# Molecular recognition of a DUF3977 family protein by an antibody Fv

The target was a DUF3977 family protein from Shouchella.

Target sequence: MKYIECGWGNRWVLRTEVEHRDGSETEYRGWKGPVSVQSVYFRLWVGQTILILDSKEGWKRQQKTQSRFKCVVGLVSN

Starting Fv, with its heavy chain (HC) and light chain (LC) each numbered sequentially: VH: QVKLVESGGGVVQPGRSLRLSCEASGFFFSYGYMHWVRQAPGKGLEWVAVIFLYRDYEYYADSVKGRFTISRDNSKNTVFMQMDSLRAEDTAVYYCHRILKLHPDYDAYWGQGTLVTVSS VL: DIQMTQSPSTLSASVGDRVTITCRASQFINDKVAWYQQKPGKAPKLLIYKANILESGVPSRFSGSGSETHFTLTISSLQPDDVATYYCQETYLARTTFGQGTKVEIK

All structures and outcomes here came from computed predictions of the interface, with nothing measured by experiment.

## The HC CDR-H1 and CDR-H2 loops

Round 1 introduced HC Phe27Leu in CDR-H1, where the phenylalanine only grazed the target's Lys60 and Gln62. The mutation was expected to make little difference, so the starting design remained the parent sequence. Leucine still brushed Lys60, suggesting that so peripheral a position had little need of an aromatic ring.

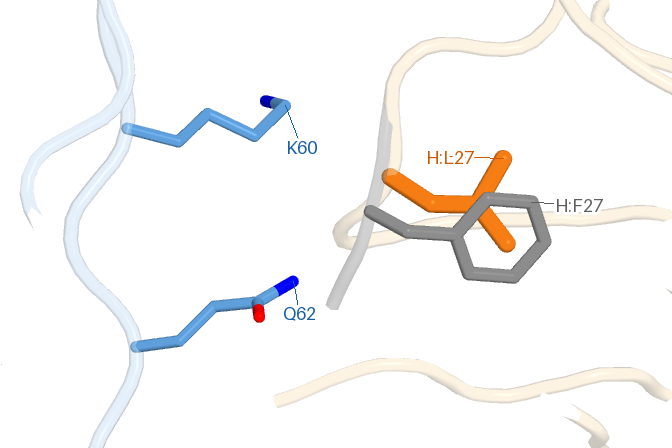
HC Phe27Leu is shown with the old side chain in gray, the new one in orange, and target residues Lys60 and Gln62 in blue. Only one of the repeated predictions is pictured each time, with dashes for its possible hydrogen bonds; the text goes by what most predictions agree on, which may be fewer bonds.

In round 2, HC Phe52Tyr added a hydroxyl to a CDR-H2 ring that lightly touched target residues Glu19, Arg21 and Gly23. This was expected to hurt and was not kept. The complex could not be modelled with confidence, leaving no reliable contacts to explain the loss.

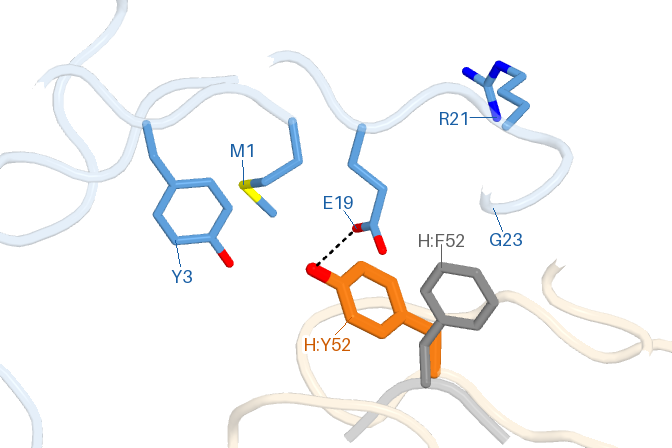
HC Phe52Tyr is shown with target residues Met1, Tyr3, Glu19, Arg21 and Gly23.

Round 3 replaced the same ring, beside the same three target residues, through HC Phe52Asp. Aspartate was also expected to hurt, and phenylalanine stayed. Again no dependable binding geometry emerged. Since both a larger polar ring and a small acid fared worse, the position may have needed a nonpolar side chain, perhaps to support the loop.

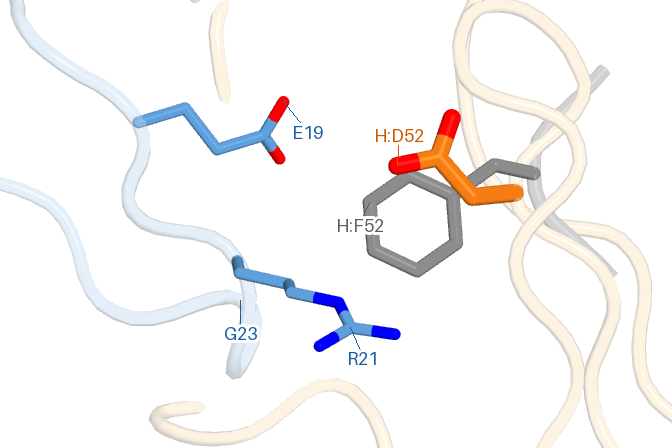
HC Phe52Asp is shown with target residues Glu19, Arg21 and Gly23.

HC Arg55Asp, in round 4, reversed the charge of a CDR-H2 residue that hydrogen-bonded to Asn78, the target's last residue. The prediction was that it would hurt, and the parent sequence stood. Aspartate lost that bond and merely skimmed the target's Met1, probably because it lacked arginine's reach and hydrogen-bond donors.

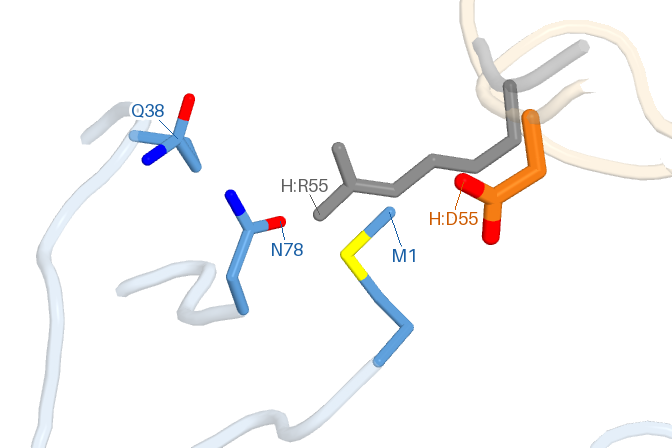
HC Arg55Asp is shown with target residues Met1, Gln38 and Asn78.

Round 5 returned to CDR-H1 with HC Ser30Arg, at a serine in faint contact with the target's Glu57. It was expected neither to help nor to hurt, and serine was retained. Arginine packed against Glu57 and formed a salt bridge with it, but also came close to the target's Lys56. Attraction and repulsion may have cancelled.

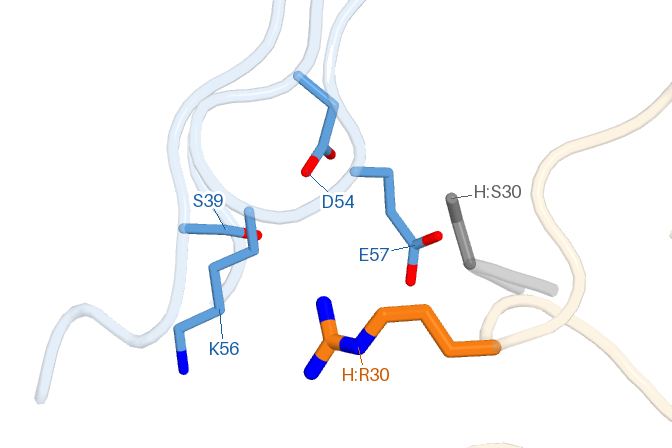
HC Ser30Arg is shown with target residues Ser39, Asp54, Lys56 and Glu57.

Next door, HC Tyr31 rested against the target's Val76, and round 6 removed its hydroxyl with HC Tyr31Phe. No appreciable change was expected, so the mutation was not adopted. Phenylalanine gave up the Val76 packing and only grazed the target's Asp54, which implied that the packing contributed little in this arrangement.

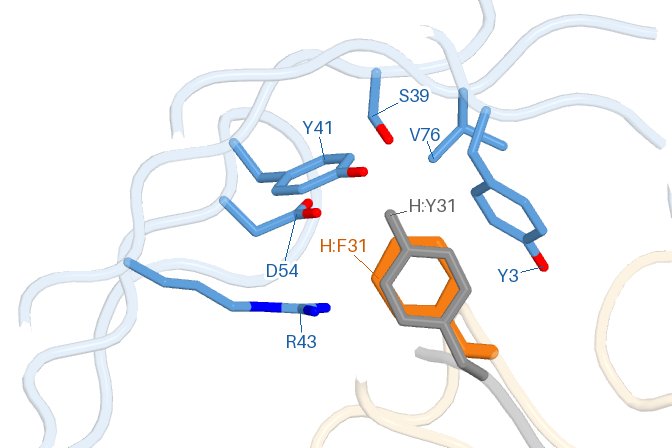
HC Tyr31Phe is shown with target residues Tyr3, Ser39, Tyr41, Arg43, Asp54 and Val76.

## HC CDR-H3 and the target's strands

Round 7 made HC His103Tyr in CDR-H3, where histidine lay against the target's Arg43. This mutation was expected to help, and it entered the parent sequence. Tyrosine packed on the target's Arg15, while HC Leu102 took over Arg43, HC Pro104 met target Lys70, and HC Lys101 traded its hydrogen bond to target Gly23 for a salt bridge with Glu25. HC Tyr31 and Leu102 let go of target Val76 and Tyr3, respectively. A larger ring, well suited to lying against arginine, may have seated the loop better, although the gain could not be assigned to one contact.

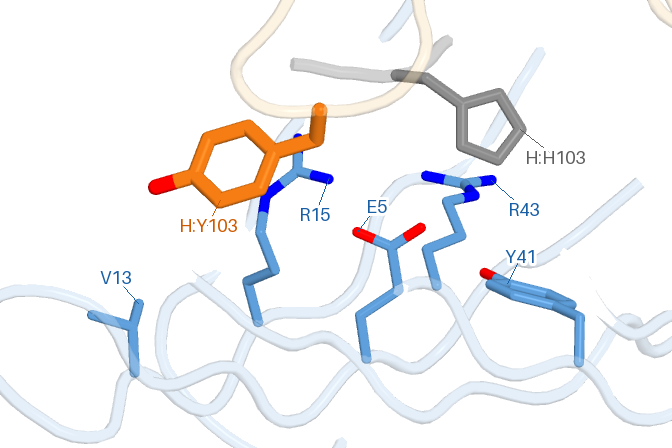
HC His103Tyr is shown with target residues Glu5, Val13, Arg15, Tyr41 and Arg43.

Round 8 combined HC Tyr33Val + HC Pro104Lys. The CDR-H1 tyrosine had packed on target Glu19 and hydrogen-bonded to both it and the Gly23 backbone, while the proline had packed on target Trp45 and Lys70. Together the mutations were expected to hurt, and both were dropped. The Fv shifted, valine made no lasting contact, and lysine hardly reached target Tyr3. HC Tyr103 moved from target Arg15 to Tyr41, and the HC Lys101 salt bridge disappeared. Losing either the tyrosine's bonds or the proline's rigidity could have been responsible.

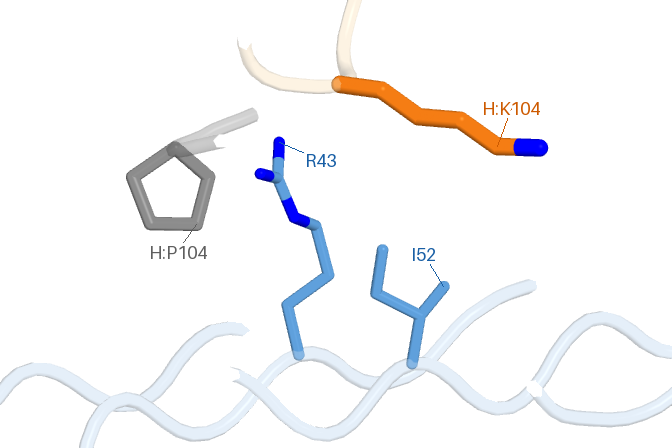
HC Pro104Lys is shown with target residues Arg43 and Ile52, with the old binder laid onto the new pose.

In round 9, HC Pro104Gly alone removed the ring that sat against target Trp45 and Lys70. Glycine was expected to hurt, so proline remained. The new residue only brushed target Arg15 and Lys70. HC Asp105 lost its hydrogen bond to target Trp45 and its salt bridge to Lys64, and HC Lys101 lost its salt bridge to target Glu25. Such spreading losses suggested that proline held its neighbours in position.

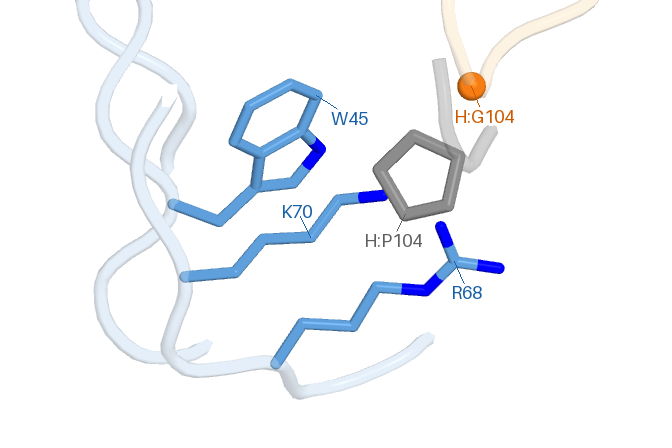
HC Pro104Gly is shown with target residues Trp45, Arg68 and Lys70.

HC Asp107Glu, in round 10, lengthened an acidic CDR-H3 side chain that formed a salt bridge with the target's Lys64. The extra methylene was expected to help and was carried forward. Glutamate paired with target Lys60 instead, and the Fv settled into a different position. HC Ser30 now packed on target Lys56 and Glu57 and made a backbone hydrogen bond with the latter, while HC Arg55, Leu102 and Tyr103 left target Met1, Arg43 and Arg15, respectively. The longer reach probably allowed a better overall fit while preserving a charge pair.

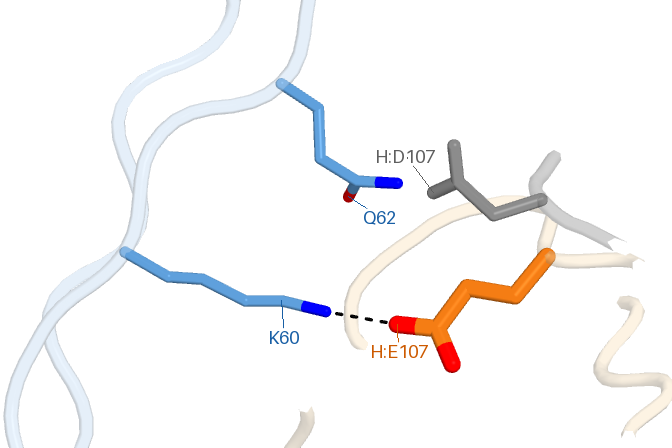
HC Asp107Glu is shown with target residues Lys60 and Gln62, with the old binder laid onto the new pose.

## The LC loops and the edge of CDR-H3

Round 11 paired LC Lys32Trp + LC Ser56Tyr. The CDR-L1 lysine had formed a salt bridge with target Glu25, and the CDR-L2 serine had packed on target Gln63. The pair was expected to help, and both joined the parent sequence. Tryptophan packed on Glu25 and hydrogen-bonded to it. Tyrosine covered target Gln63 and Lys64 and made a backbone hydrogen bond with Thr65, which LC Leu54 and Glu55 also engaged. HC Tyr54 and Lys101 lost packing on target Glu19 and Glu25, respectively. Broad rings lying along long polar side chains plausibly explained the gain, but neither mutation was tested alone.

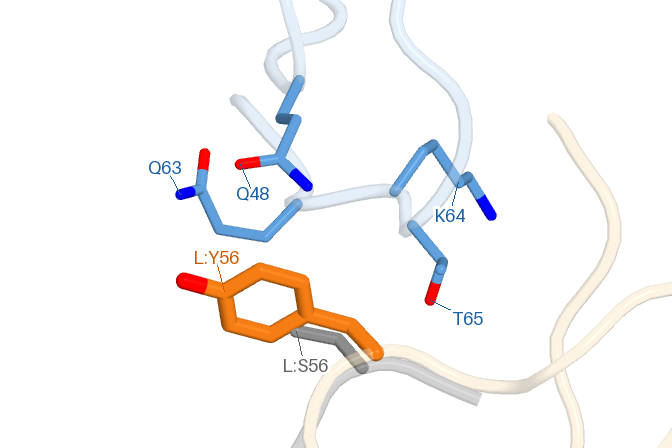
LC Ser56Tyr is shown with target residues Gln48, Gln63, Lys64 and Thr65.

Round 12 brought HC Tyr106Leu + LC Glu55Arg. The tyrosine had lightly touched target Gln62 and Lys64, and the glutamate had made a backbone hydrogen bond with target Thr65. This combination was expected to hurt severely and was discarded. Neither new residue held a stable contact. HC Pro104 gained packing on target Arg68, but HC Ser30 left target Lys56, and HC Leu102 left target Tyr3 and Glu17. A positive charge near this lysine-rich stretch, or loss of a ring supporting CDR-H3, may have caused the damage.

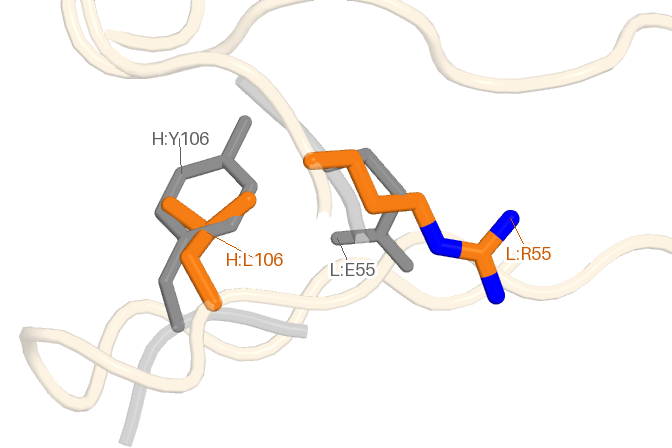
LC Glu55Arg + HC Tyr106Leu is shown with the old binder laid onto the new pose and no target residue near enough to draw.

## Side-chain fit in CDR-H2 and CDR-H3

HC Tyr59Phe, in round 13, altered a CDR-H2 tyrosine that packed on target Arg21 and hydrogen-bonded to its backbone. The expected effect was negligible, and the parent sequence kept tyrosine. Phenylalanine preserved the packing without the bond, so the hydroxyl appeared dispensable.

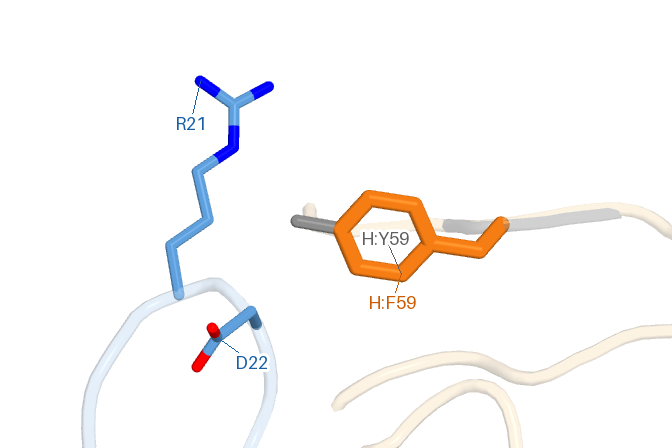
HC Tyr59Phe is shown with target residues Arg21 and Asp22.

Round 14 joined HC Leu102Val + LC Tyr49Arg. Leucine had packed on target Tyr3, Glu17 and Glu25, and the framework tyrosine had just reached target Lys64. These mutations were expected to hurt and were left behind. Valine kept all three partners, but arginine sat close to the like-charged Lys64, and LC Glu55 and Tyr56 lost their backbone hydrogen bonds with target Thr65. Repulsion seemed the likelier cause, though a cost from the smaller valine could not be excluded.

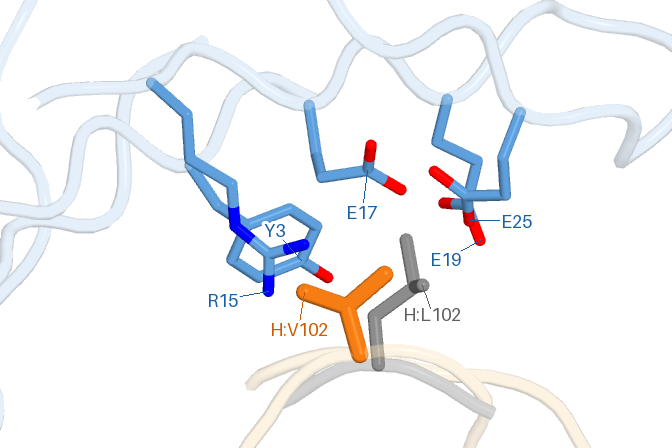
HC Leu102Val is shown with target residues Tyr3, Arg15, Glu17, Glu19 and Glu25.

Round 15 introduced HC Pro104Met. By then the proline packed on target Ile52 and Lys60 and made a backbone hydrogen bond with Arg43. Methionine was expected to hurt, and proline was retained. The new side chain lay against target Trp12 and Trp45, HC Asp105 gained a salt bridge with target Arg43, and HC Lys101 packed on target Glu25. However, HC Tyr33 lost packing on target Glu19, and HC Leu102 left target Glu17 and Glu25. As with glycine and lysine, the loop probably missed the constraint of proline's ring.

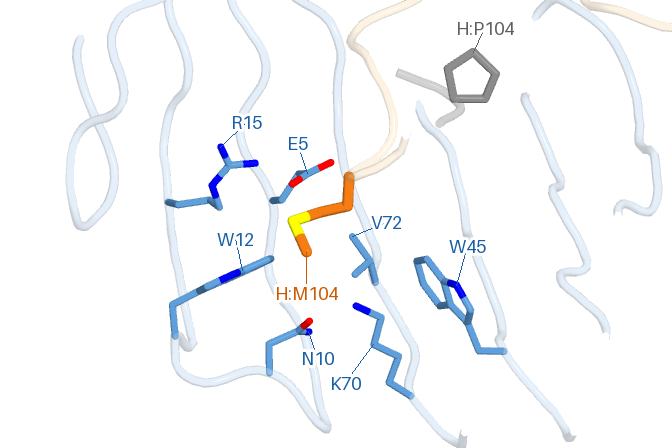
HC Pro104Met is shown with target residues Glu5, Asn10, Trp12, Arg15, Trp45, Lys70 and Val72, with the old binder laid onto the new pose.

## The interface as a whole

The best design carried HC His103Tyr + HC Asp107Glu + LC Lys32Trp + LC Ser56Tyr. Its interface was modelled with confidence, and the mutations together were expected to help greatly relative to the starting Fv.

Final sequence: VH: QVKLVESGGGVVQPGRSLRLSCEASGFFFSYGYMHWVRQAPGKGLEWVAVIFLYRDYEYYADSVKGRFTISRDNSKNTVFMQMDSLRAEDTAVYYCHRILKLYPDYEAYWGQGTLVTVSS VL: DIQMTQSPSTLSASVGDRVTITCRASQFINDWVAWYQQKPGKAPKLLIYKANILEYGVPSRFSGSGSETHFTLTISSLQPDDVATYYCQETYLARTTFGQGTKVEIK

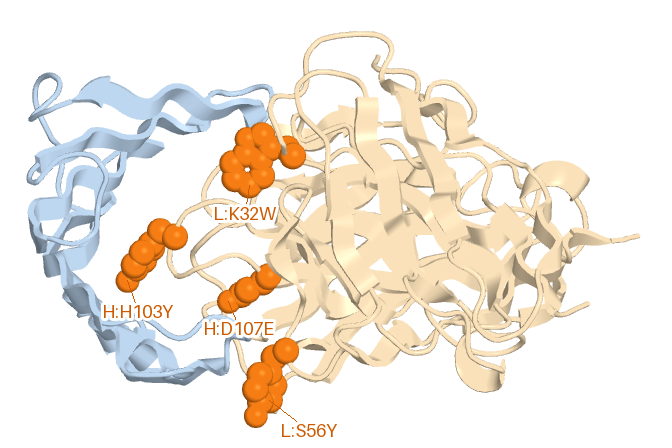
The whole final complex is shown with the target in pale blue, the binder in pale orange, and side chains differing from the start as orange spheres.

The predictions favored an aromatic, conformationally restrained CDR-H3 against the target's strands. HC Tyr103 ultimately packed on target Tyr3, Tyr41, Arg43 and Val76 and hydrogen-bonded to Asp54, with proline preferred at HC 104 over every replacement tried. Acidic side chains suited the target's lysines, with HC Glu107 meeting Lys60 and HC Asp105 meeting Lys64. Large rings at LC 32 and 56 were favored as a pair, against target Glu25 and the Gln63 to Thr65 stretch.

The modelled interface also rested on HC Phe28 against target Ile52, Asp54 and Glu57 through Lys60, on HC Tyr33 and Tyr54 bonding to target Glu19, and on backbone bonds from LC Tyr92 and Ala94 to target Ser24 and Asp22. None of these was probed singly. HC 27, 30, 31 and 59 tolerated the substitutions tried, though the first three were tested before the Fv shifted.

The predictions argued against tyrosine or aspartate in place of HC Phe52, aspartate at HC 55, and loss of HC Pro104. Less certainly, because the evidence came from paired mutations, they disfavored arginine at LC 49 or 55 near the target's Lys64 and Thr65, and removal of the rings at HC 33 and 106.